The starting design is an antibody Fv modelled against a largely helical face of the PerC transcriptional activator from Lonepinella koalarum.

Target: MTTKKPTSIEDKARYRHWSEIASDAEKQGDYRTAAEAWNSAMHCANLKNQEWCAGRREFCERMIKRPFRG

Starting design: VH: QVQLVESGGGVVQPGRSLRLSCAASGFTISTYSMHWVRQAPGKGLEWVAVIYYDGDFKYYADSVKGRFTISRDNSKNTLYLQMNSLRAEDTAVYYCARLRLANYRSPSSSAIWGQGTMVTVSS VL: DIQMTQSPSTLSASVGDRVTITCRASQSISNWLAWYQQKPGKAPKLLIYKASNLASGVPLRFSGSGSGTEFTLTISSLQPDDFATYYCQQFYSLMTFGQGTKVEIK

A model of the two together, with the target as the first chain:
Amino acid sequence: MTTKKPTSIEDKARYRHWSEIASDAEKQGDYRTAAEAWNSAMHCANLKNQEWCAGRREFCERMIKRPFRG
Amino acid sequence: QVQLVESGGGVVQPGRSLRLSCAASGFTISTYSMHWVRQAPGKGLEWVAVIYYDGDFKYYADSVKGRFTISRDNSKNTLYLQMNSLRAEDTAVYYCARLRLANYRSPSSSAIWGQGTMVTVSS
Amino acid sequence: DIQMTQSPSTLSASVGDRVTITCRASQSISNWLAWYQQKPGKAPKLLIYKASNLASGVPLRFSGSGSGTEFTLTISSLQPDDFATYYCQQFYSLMTFGQGTKVEIK
């Protein structure tokens, strides 16, 4: 028996939406877009994924400041 | 090079079912979220459904929720849309798409749409 | 759901005209908006992403602007190839499309 949980279901969908955008932008070197998208993903994430998103956002922010570090 | 090809459209009576297929080539669908978008004759684009990159989660427009099921077979690199309890308002060209929110490098990394397959639901 | 409303629905114009199409979102979507061009019998083609970034291969006469709830697509000097229907699409909360703007020969 399935009970609808619109906020939880919607948050899971939004997290996947933003994490895909973020990951793709990161792979293409668009660290500004990636950082924005990781931030949006974090607001939809469970606690574990929030930590992951924060780490990726920080990485992207460093890459914006120092584009030749890798 | 990269391509999406829909098939399975046709004419059906209301209340019947139809399954659409979307064969992908030039890229692997299992690494992307894949979408269905439809367009009624003379009307605009309407997003229908997504299956996310991890394959575990699917999301639907309210107009089709409970009647349509998006799925994929990664071994065949093919996306599906099972459409049950069809209604006249489901009449449309159905596109499958890999939608990219930003195209960073080249036209080949742009959004990819199939040519569409026509579904007509009439009594 | 985020509703996207385009105006006008139909626009008559001549080659060389400056054309402006607007798109309004029912809530703020920041700059997470795209513009597509669609010709009869064809799938949509991406023109603009993130409100103002020109997609690769798109002529410079196309430009996008706006953020929040109001966005515009501008064609600075309309060409014969530009007679088509244009759609906005938001990517902020999943996705929804505007109803379209048909640009016709005057």

Numbering is sequential along each chain. Heavy-chain CDR-H2 lies against the target's I9, A13 and R16, while CDR-H3 reaches its D24 and Q28. The light chain covers the target's W18, I21, T33 and E36. All structures and binding outcomes here are computational estimates, and none has been measured.

## Trial 1: CDR-H3 and CDR-L1

The changes are heavy-chain L101->D and Y104->S with light-chain W32->F. L101 has no stable contact, Y104 rests on target D24 and Q28, and W32 covers target W18, I21, T33 and E36.

This variant is predicted to bind far less strongly than the starting design. No reliable pose emerges, so the cause is uncertain, though shrinking the aromatics may remove useful packing.

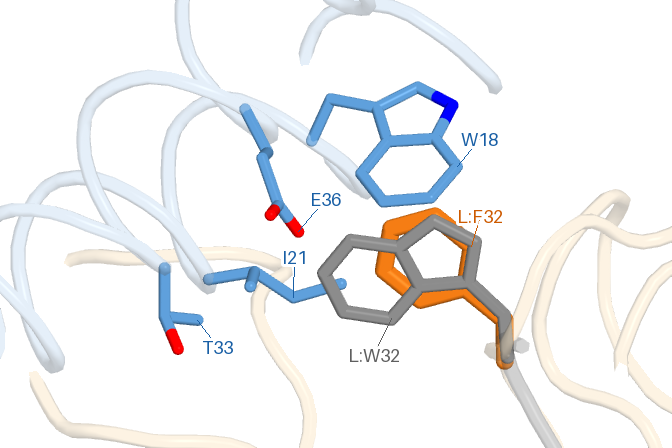
Light-chain W32->F on the earlier pose, with the old side chain gray, the new one orange, and target W18, I21, T33 and E36 blue. Here and below, any dashes link polar atoms that lie close in one sampled model; some don't hold up in repeat predictions, and the text doesn't count them.

## Trial 2: CDR-H2 aromatics

Heavy-chain F57->W and Y59->I accompany light-chain S93->N. F57 and Y59 together cover target I9, E10, K12, A13 and R16, and S93 hydrogen-bonds to target R14.

Should the binder carry these changes, its affinity is expected to fall sharply. It cannot be placed with confidence, leaving no contacts to explain why.

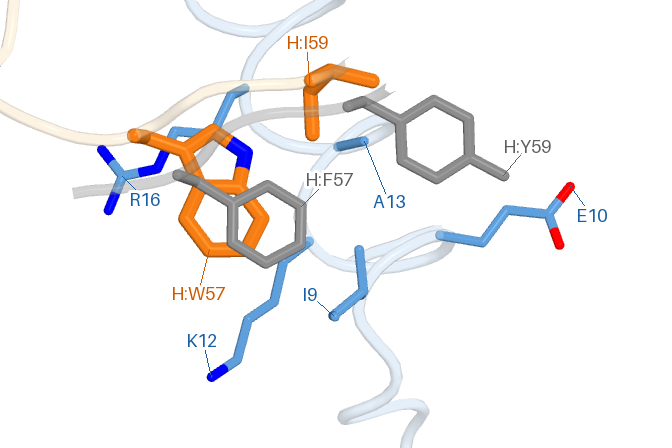
Heavy-chain F57->W and Y59->I with target I9, E10, K12, A13 and R16.

## Trial 3: Both CDR3 loops

Heavy-chain L101->I and Y104->Q join light-chain L94->K. L101 lacks a steady partner, Y104 meets target D24 and Q28, and L94 touches target A13.

The prediction: likely a poorer binder than the start. Neither I101 nor Q104 holds a contact, K94 only grazes target H17, and light-chain S93 loses its hydrogen bond. Lost packing probably contributes.

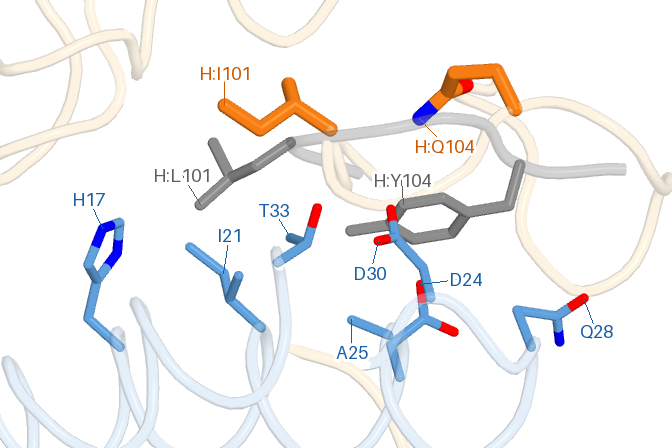
Heavy-chain Y104->Q and L101->I with target I21, D24, Q28 and neighbors.

## Trial 4: Tyrosines and a methionine

Next come heavy-chain T31->Y and D54->Y with light-chain F91->M. T31 has no lasting contact, D54 forms a salt bridge with target R16, and F91 makes a backbone hydrogen bond to target H17.

The computed verdict is strongly unfavorable. The pose is too uncertain to interpret, although tyrosine cannot preserve a salt bridge.

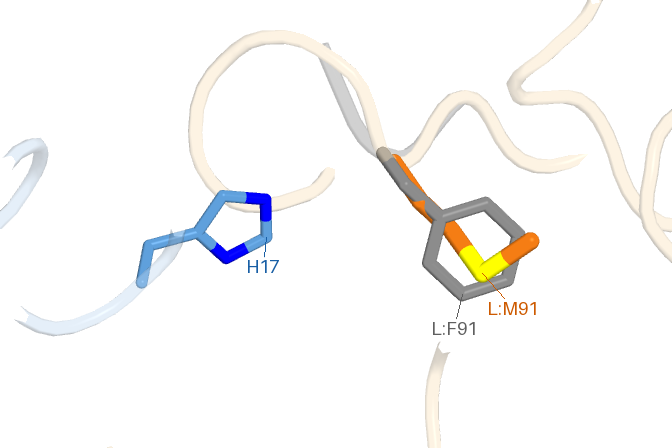
Light-chain F91->M beside target H17.

## Trial 5: Swapping charges

Heavy-chain D54->R and R100->D reverse the charges that pair with target R16 and D24, respectively.

Modelled binding is greatly diminished. The pose shifts, and D100 has no steady partner. R54 now pairs with target D24 but sits near the like-charged target K27. The original charges probably help hold the binder in register.

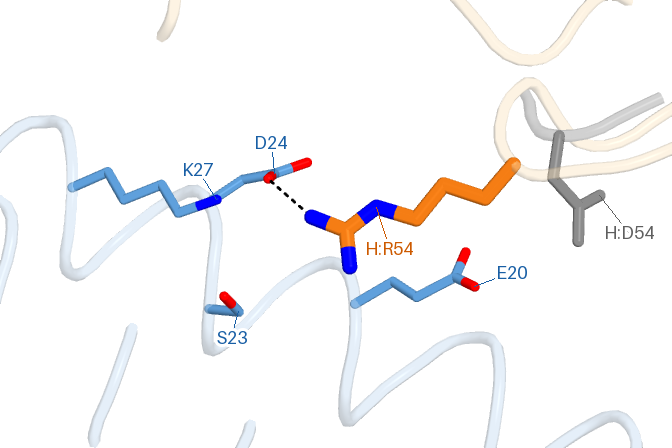
Heavy-chain D54->R with target E20, S23, D24 and K27, the old binder overlaid on the new pose.

## Trial 6: CDR-H1 and CDR-H3

Heavy-chain Y32->R and L101->F replace a tyrosine that brushes target E20 and a leucine without stable contacts.

This variant seems, by prediction, to bind more strongly than the start, and it becomes the current lead. R32 forms a salt bridge with target D24, and F101 packs against target I21 and T33. The charge pairing, the nonpolar contact or both could be responsible.

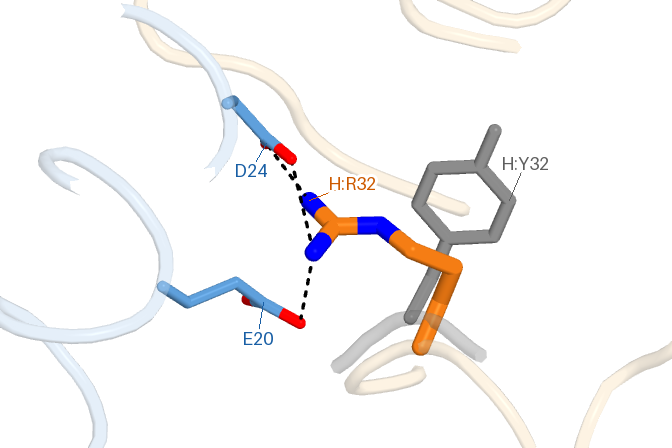
Heavy-chain Y32->R with target E20 and D24.

## Trial 7: Leucine and glycine

Heavy-chain D54->L replaces the partner of target R16, while heavy-chain S106->G alters a residue with no steady contact.

With these changes, predicted affinity drops far below the current lead's. Neither new residue engages the target, and light-chain L94 loses its packing. The missing salt bridge is the likeliest cause.

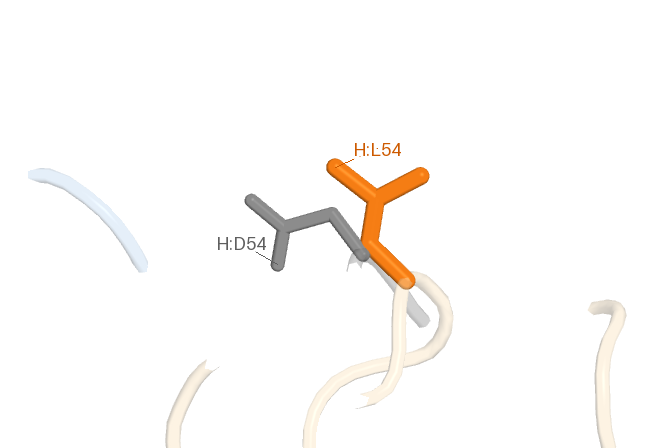
Heavy-chain D54->L, the old binder overlaid on the new pose, with no target residue close enough to draw.

## Trial 8: CDR-H3 and CDR-L2

Heavy-chain F101->L comes with light-chain K50->R. F101 touches target I21 and T33, while K50 hydrogen-bonds to that threonine and pairs with target E36.

The prediction: likely on par with the current lead, which stays. R50 reproduces the lysine's contacts, while L101 loses the ring's packing. That ring may be dispensable here, unless the arginine compensates.

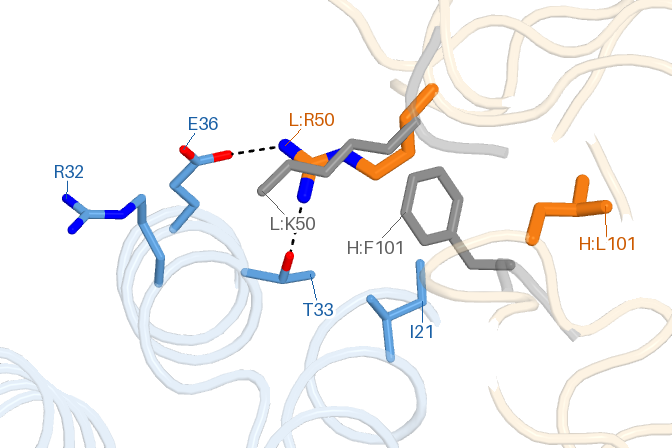
Light-chain K50->R and heavy-chain F101->L with the target's I21, R32, T33 and E36.

## Trial 9: Redistributing bulk

Heavy-chain A102->L joins light-chain F91->S and Y92->N. A102 has no regular partner, F91 contacts target H17, and Y92 leans on target W18.

The computed verdict is favorable, and all three changes enter the current lead. L102 reaches target I21, A25 and T33, S91 keeps the backbone hydrogen bond, and N92 only skims target W18. Leucine's reach into a largely nonpolar patch plausibly outweighs the lost aromatic packing, though its effect is not isolated.

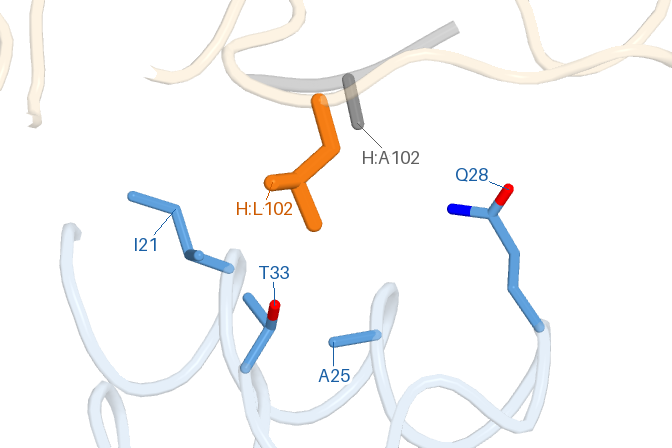
Heavy-chain A102->L with target I21, A25, Q28 and T33.

## Trial 10: CDR-L1 and CDR-L3

Here light-chain W32->Y and L94->R are examined. W32 covers target W18, I21 and T33, and L94 lies against target A13, R14 and H17.

Predicted binding is much diminished. Y32 retains only target W18, and R94 makes no stable contact. Tyrosine may be too small for the patch, and arginine may be unwelcome near the target's positive R14.

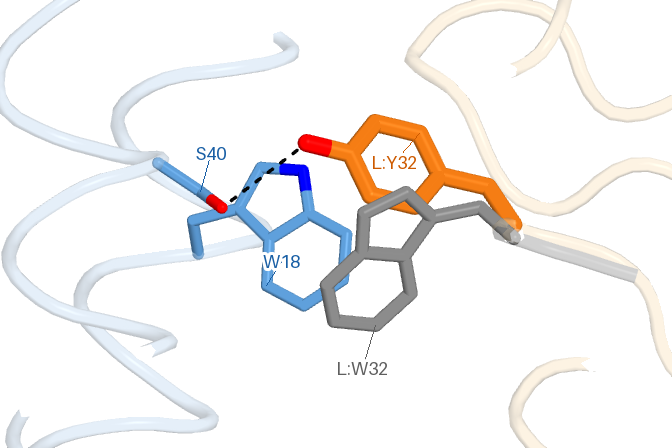
Light-chain W32->Y with target W18 and S40, the old binder overlaid on the new pose.

## Trial 11: Neighbors in CDR-H3

The changes are heavy-chain N103->Y and Y104->E. N103 makes a backbone hydrogen bond to target Q28, while Y104 contacts target D24 and Q28.

The variant is modelled to bind about as strongly as the current lead and is not kept. Y103 only brushes target Q28, but E104 hydrogen-bonds to it and heavy-chain L102 gains contact with target D24. Gains and losses appear to cancel.

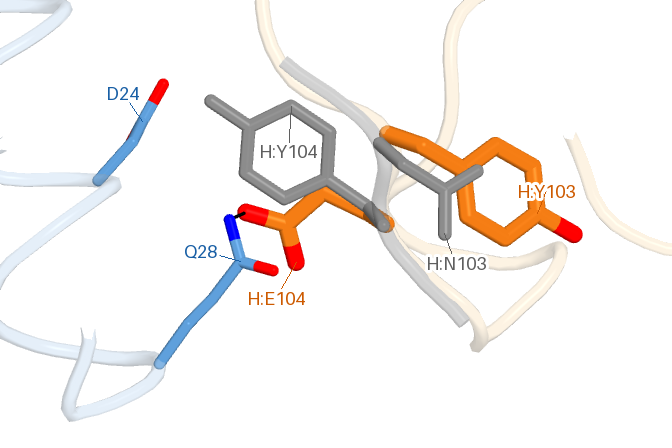
Heavy-chain Y104->E and N103->Y with target D24 and Q28.

## Trial 12: Glutamate and phenylalanine

Heavy-chain G55->E accompanies the light-chain reversion S91->F. G55 has no steady contact, and S91 makes the backbone hydrogen bond to target H17.

Should the binder carry both, its predicted affinity rises, making this the current lead. F91 keeps that bond and adds packing on target I21, while E55 just grazes target R16. The packing or the nearby negative charge may help, even though heavy-chain Y53 loses contacts and light-chain W32 trades target I21 for E36.

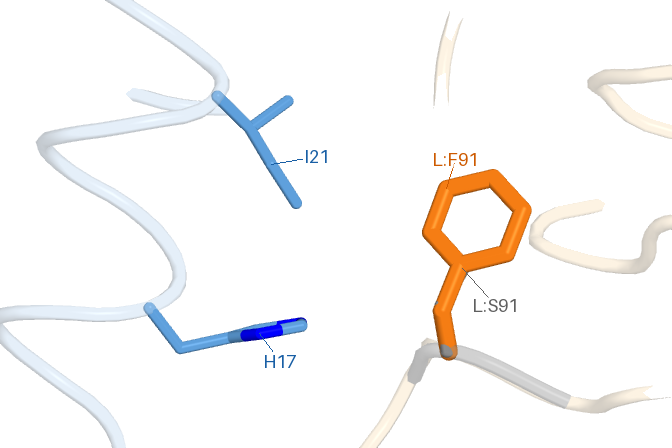
Light-chain S91->F with target H17 and I21.

## Trial 13: Around the target's H17

Heavy-chain Y52->W joins light-chain N92->P and L94->R. Y52 rests on target R16 and H17, N92 skims target W18, and L94 meets target A13 and H17.

The prediction: likely a much poorer binder than the current lead. W52 and P92 add contacts, but R94 disengages, and light-chain F91 and S93 lose their hydrogen bonds. A positive residue at light-chain 94 is again a suspect.

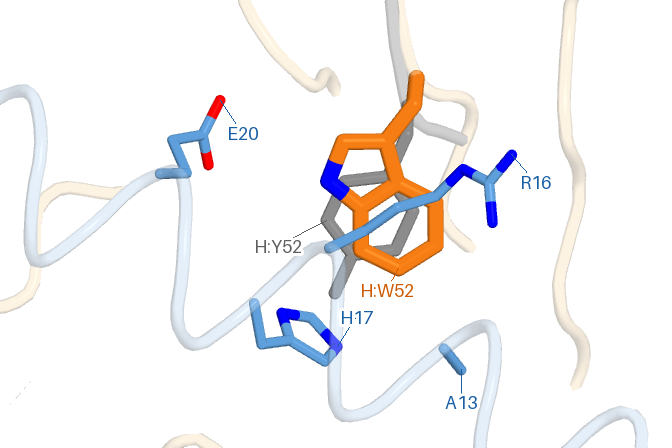
Heavy-chain Y52->W with target A13, R16, H17 and E20.

## Trial 14: CDR-H1 and CDR-H2

Heavy-chain S33->R and F57->Y alter a serine hydrogen-bonded to target E20 and a ring covering target I9, K12, A13 and R16.

The computed verdict is strongly unfavorable. R33 gains a salt bridge to target E20, but heavy-chain R32 loses its own, and neither Y57 nor heavy-chain Y59 reaches target I9. The larger side chains may unsettle a close fit.

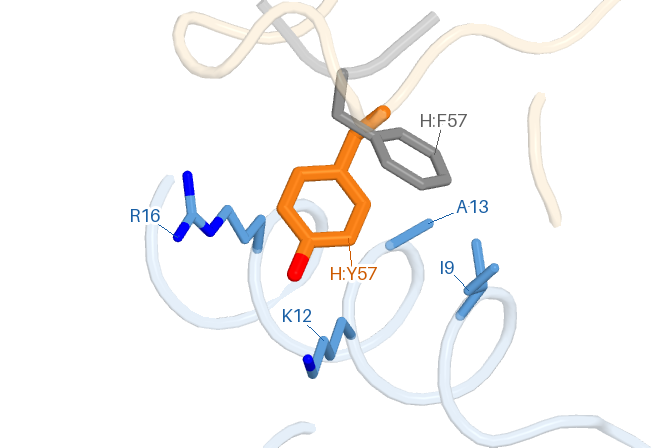
Heavy-chain F57->Y with target I9, K12, A13 and R16, the old binder overlaid on the new pose.

## Trial 15: Arginine and glycine

Here heavy-chain S106->R is paired with light-chain W32->G. S106 grazes target Q28, and W32 spans target W18, T33 and E36.

Modelled binding is greatly diminished. Neither replacement holds a contact, and losing tryptophan's broad ring is the probable reason.

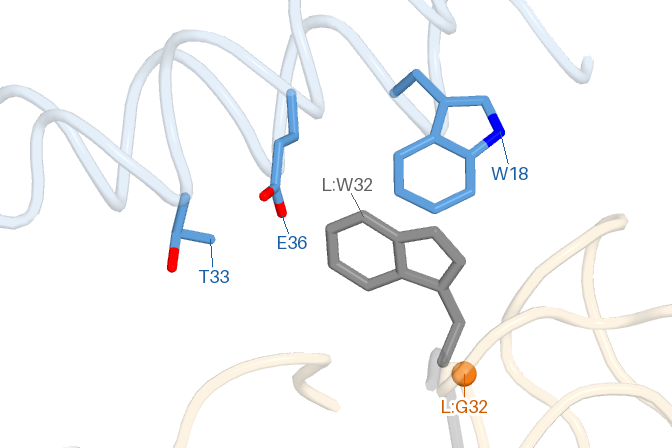
Light-chain W32->G with target W18, T33 and E36.

## Trial 16: Along CDR-H3

Heavy-chain F101->L and S106->E replace a ring lying on target H17 and I21 and a serine at the edge of target Q28.

This variant is predicted to bind less strongly than the current lead. E106 packs against target Q28, while L101 keeps target I21 but loses H17. The ring may matter more now that it reaches this histidine, which it did not in trial 8, though the glutamate could also be responsible.

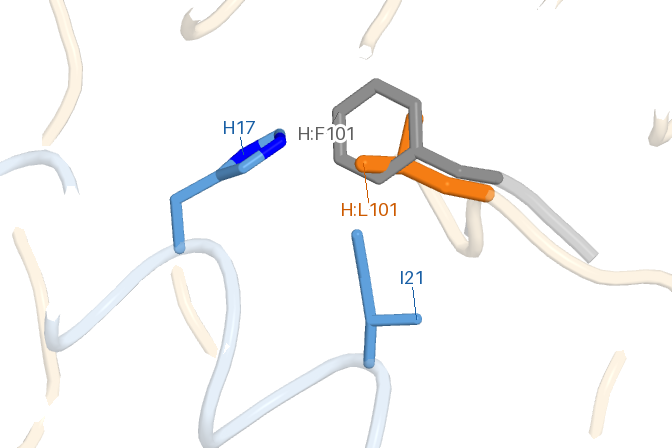
Heavy-chain F101->L with target H17 and I21.

## What this target wants

The best design comes from trial 12. It carries heavy-chain Y32->R, G55->E, L101->F and A102->L, plus light-chain Y92->N. Its interface is confidently modelled, and its predicted binding is far better than the start's.

Final design: VH: QVQLVESGGGVVQPGRSLRLSCAASGFTISTRSMHWVRQAPGKGLEWVAVIYYDEDFKYYADSVKGRFTISRDNSKNTLYLQMNSLRAEDTAVYYCARLRFLNYRSPSSSAIWGQGTMVTVSS VL: DIQMTQSPSTLSASVGDRVTITCRASQSISNWLAWYQQKPGKAPKLLIYKASNLASGVPLRFSGSGSGTEFTLTISSLQPDDFATYYCQQFNSLMTFGQGTKVEIK

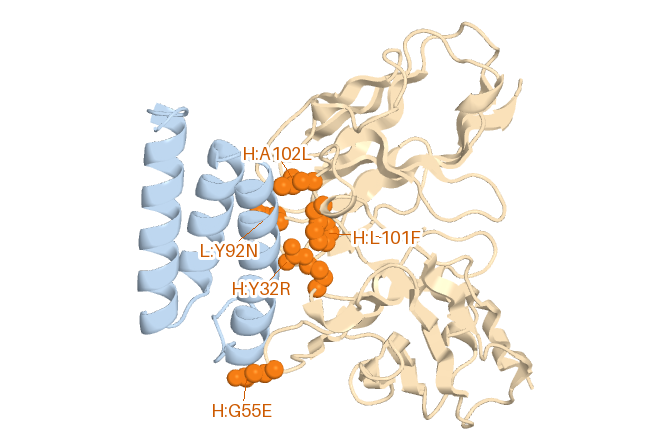
The final complex, with the target pale blue, the binder pale orange and side chains that differ from the start as orange spheres.

The predictions favor complementary charges: an acid at heavy-chain 54 for target R16, arginines at heavy-chain 32 and 100 for target D24, and lysine or arginine at light-chain 50 for target E36. Small serines at heavy-chain 33 and light-chain 93 supply hydrogen bonds to target E20 and R14.

They also favor broad nonpolar packing. Heavy-chain aromatics Y52, F57 and Y59 cover the target helix from I9 to H17. Heavy-chain F101 and L102 and light-chain F91 gather around target I21, while light-chain W32 lies on target W18.

The predictions argue against removing the acid at heavy-chain 54, enlarging heavy-chain S33 or F57, shrinking light-chain W32, or replacing light-chain L94 with a positive residue. Every trial combines changes, so these lessons are inferences, firmest where different substitutions at one position point the same way.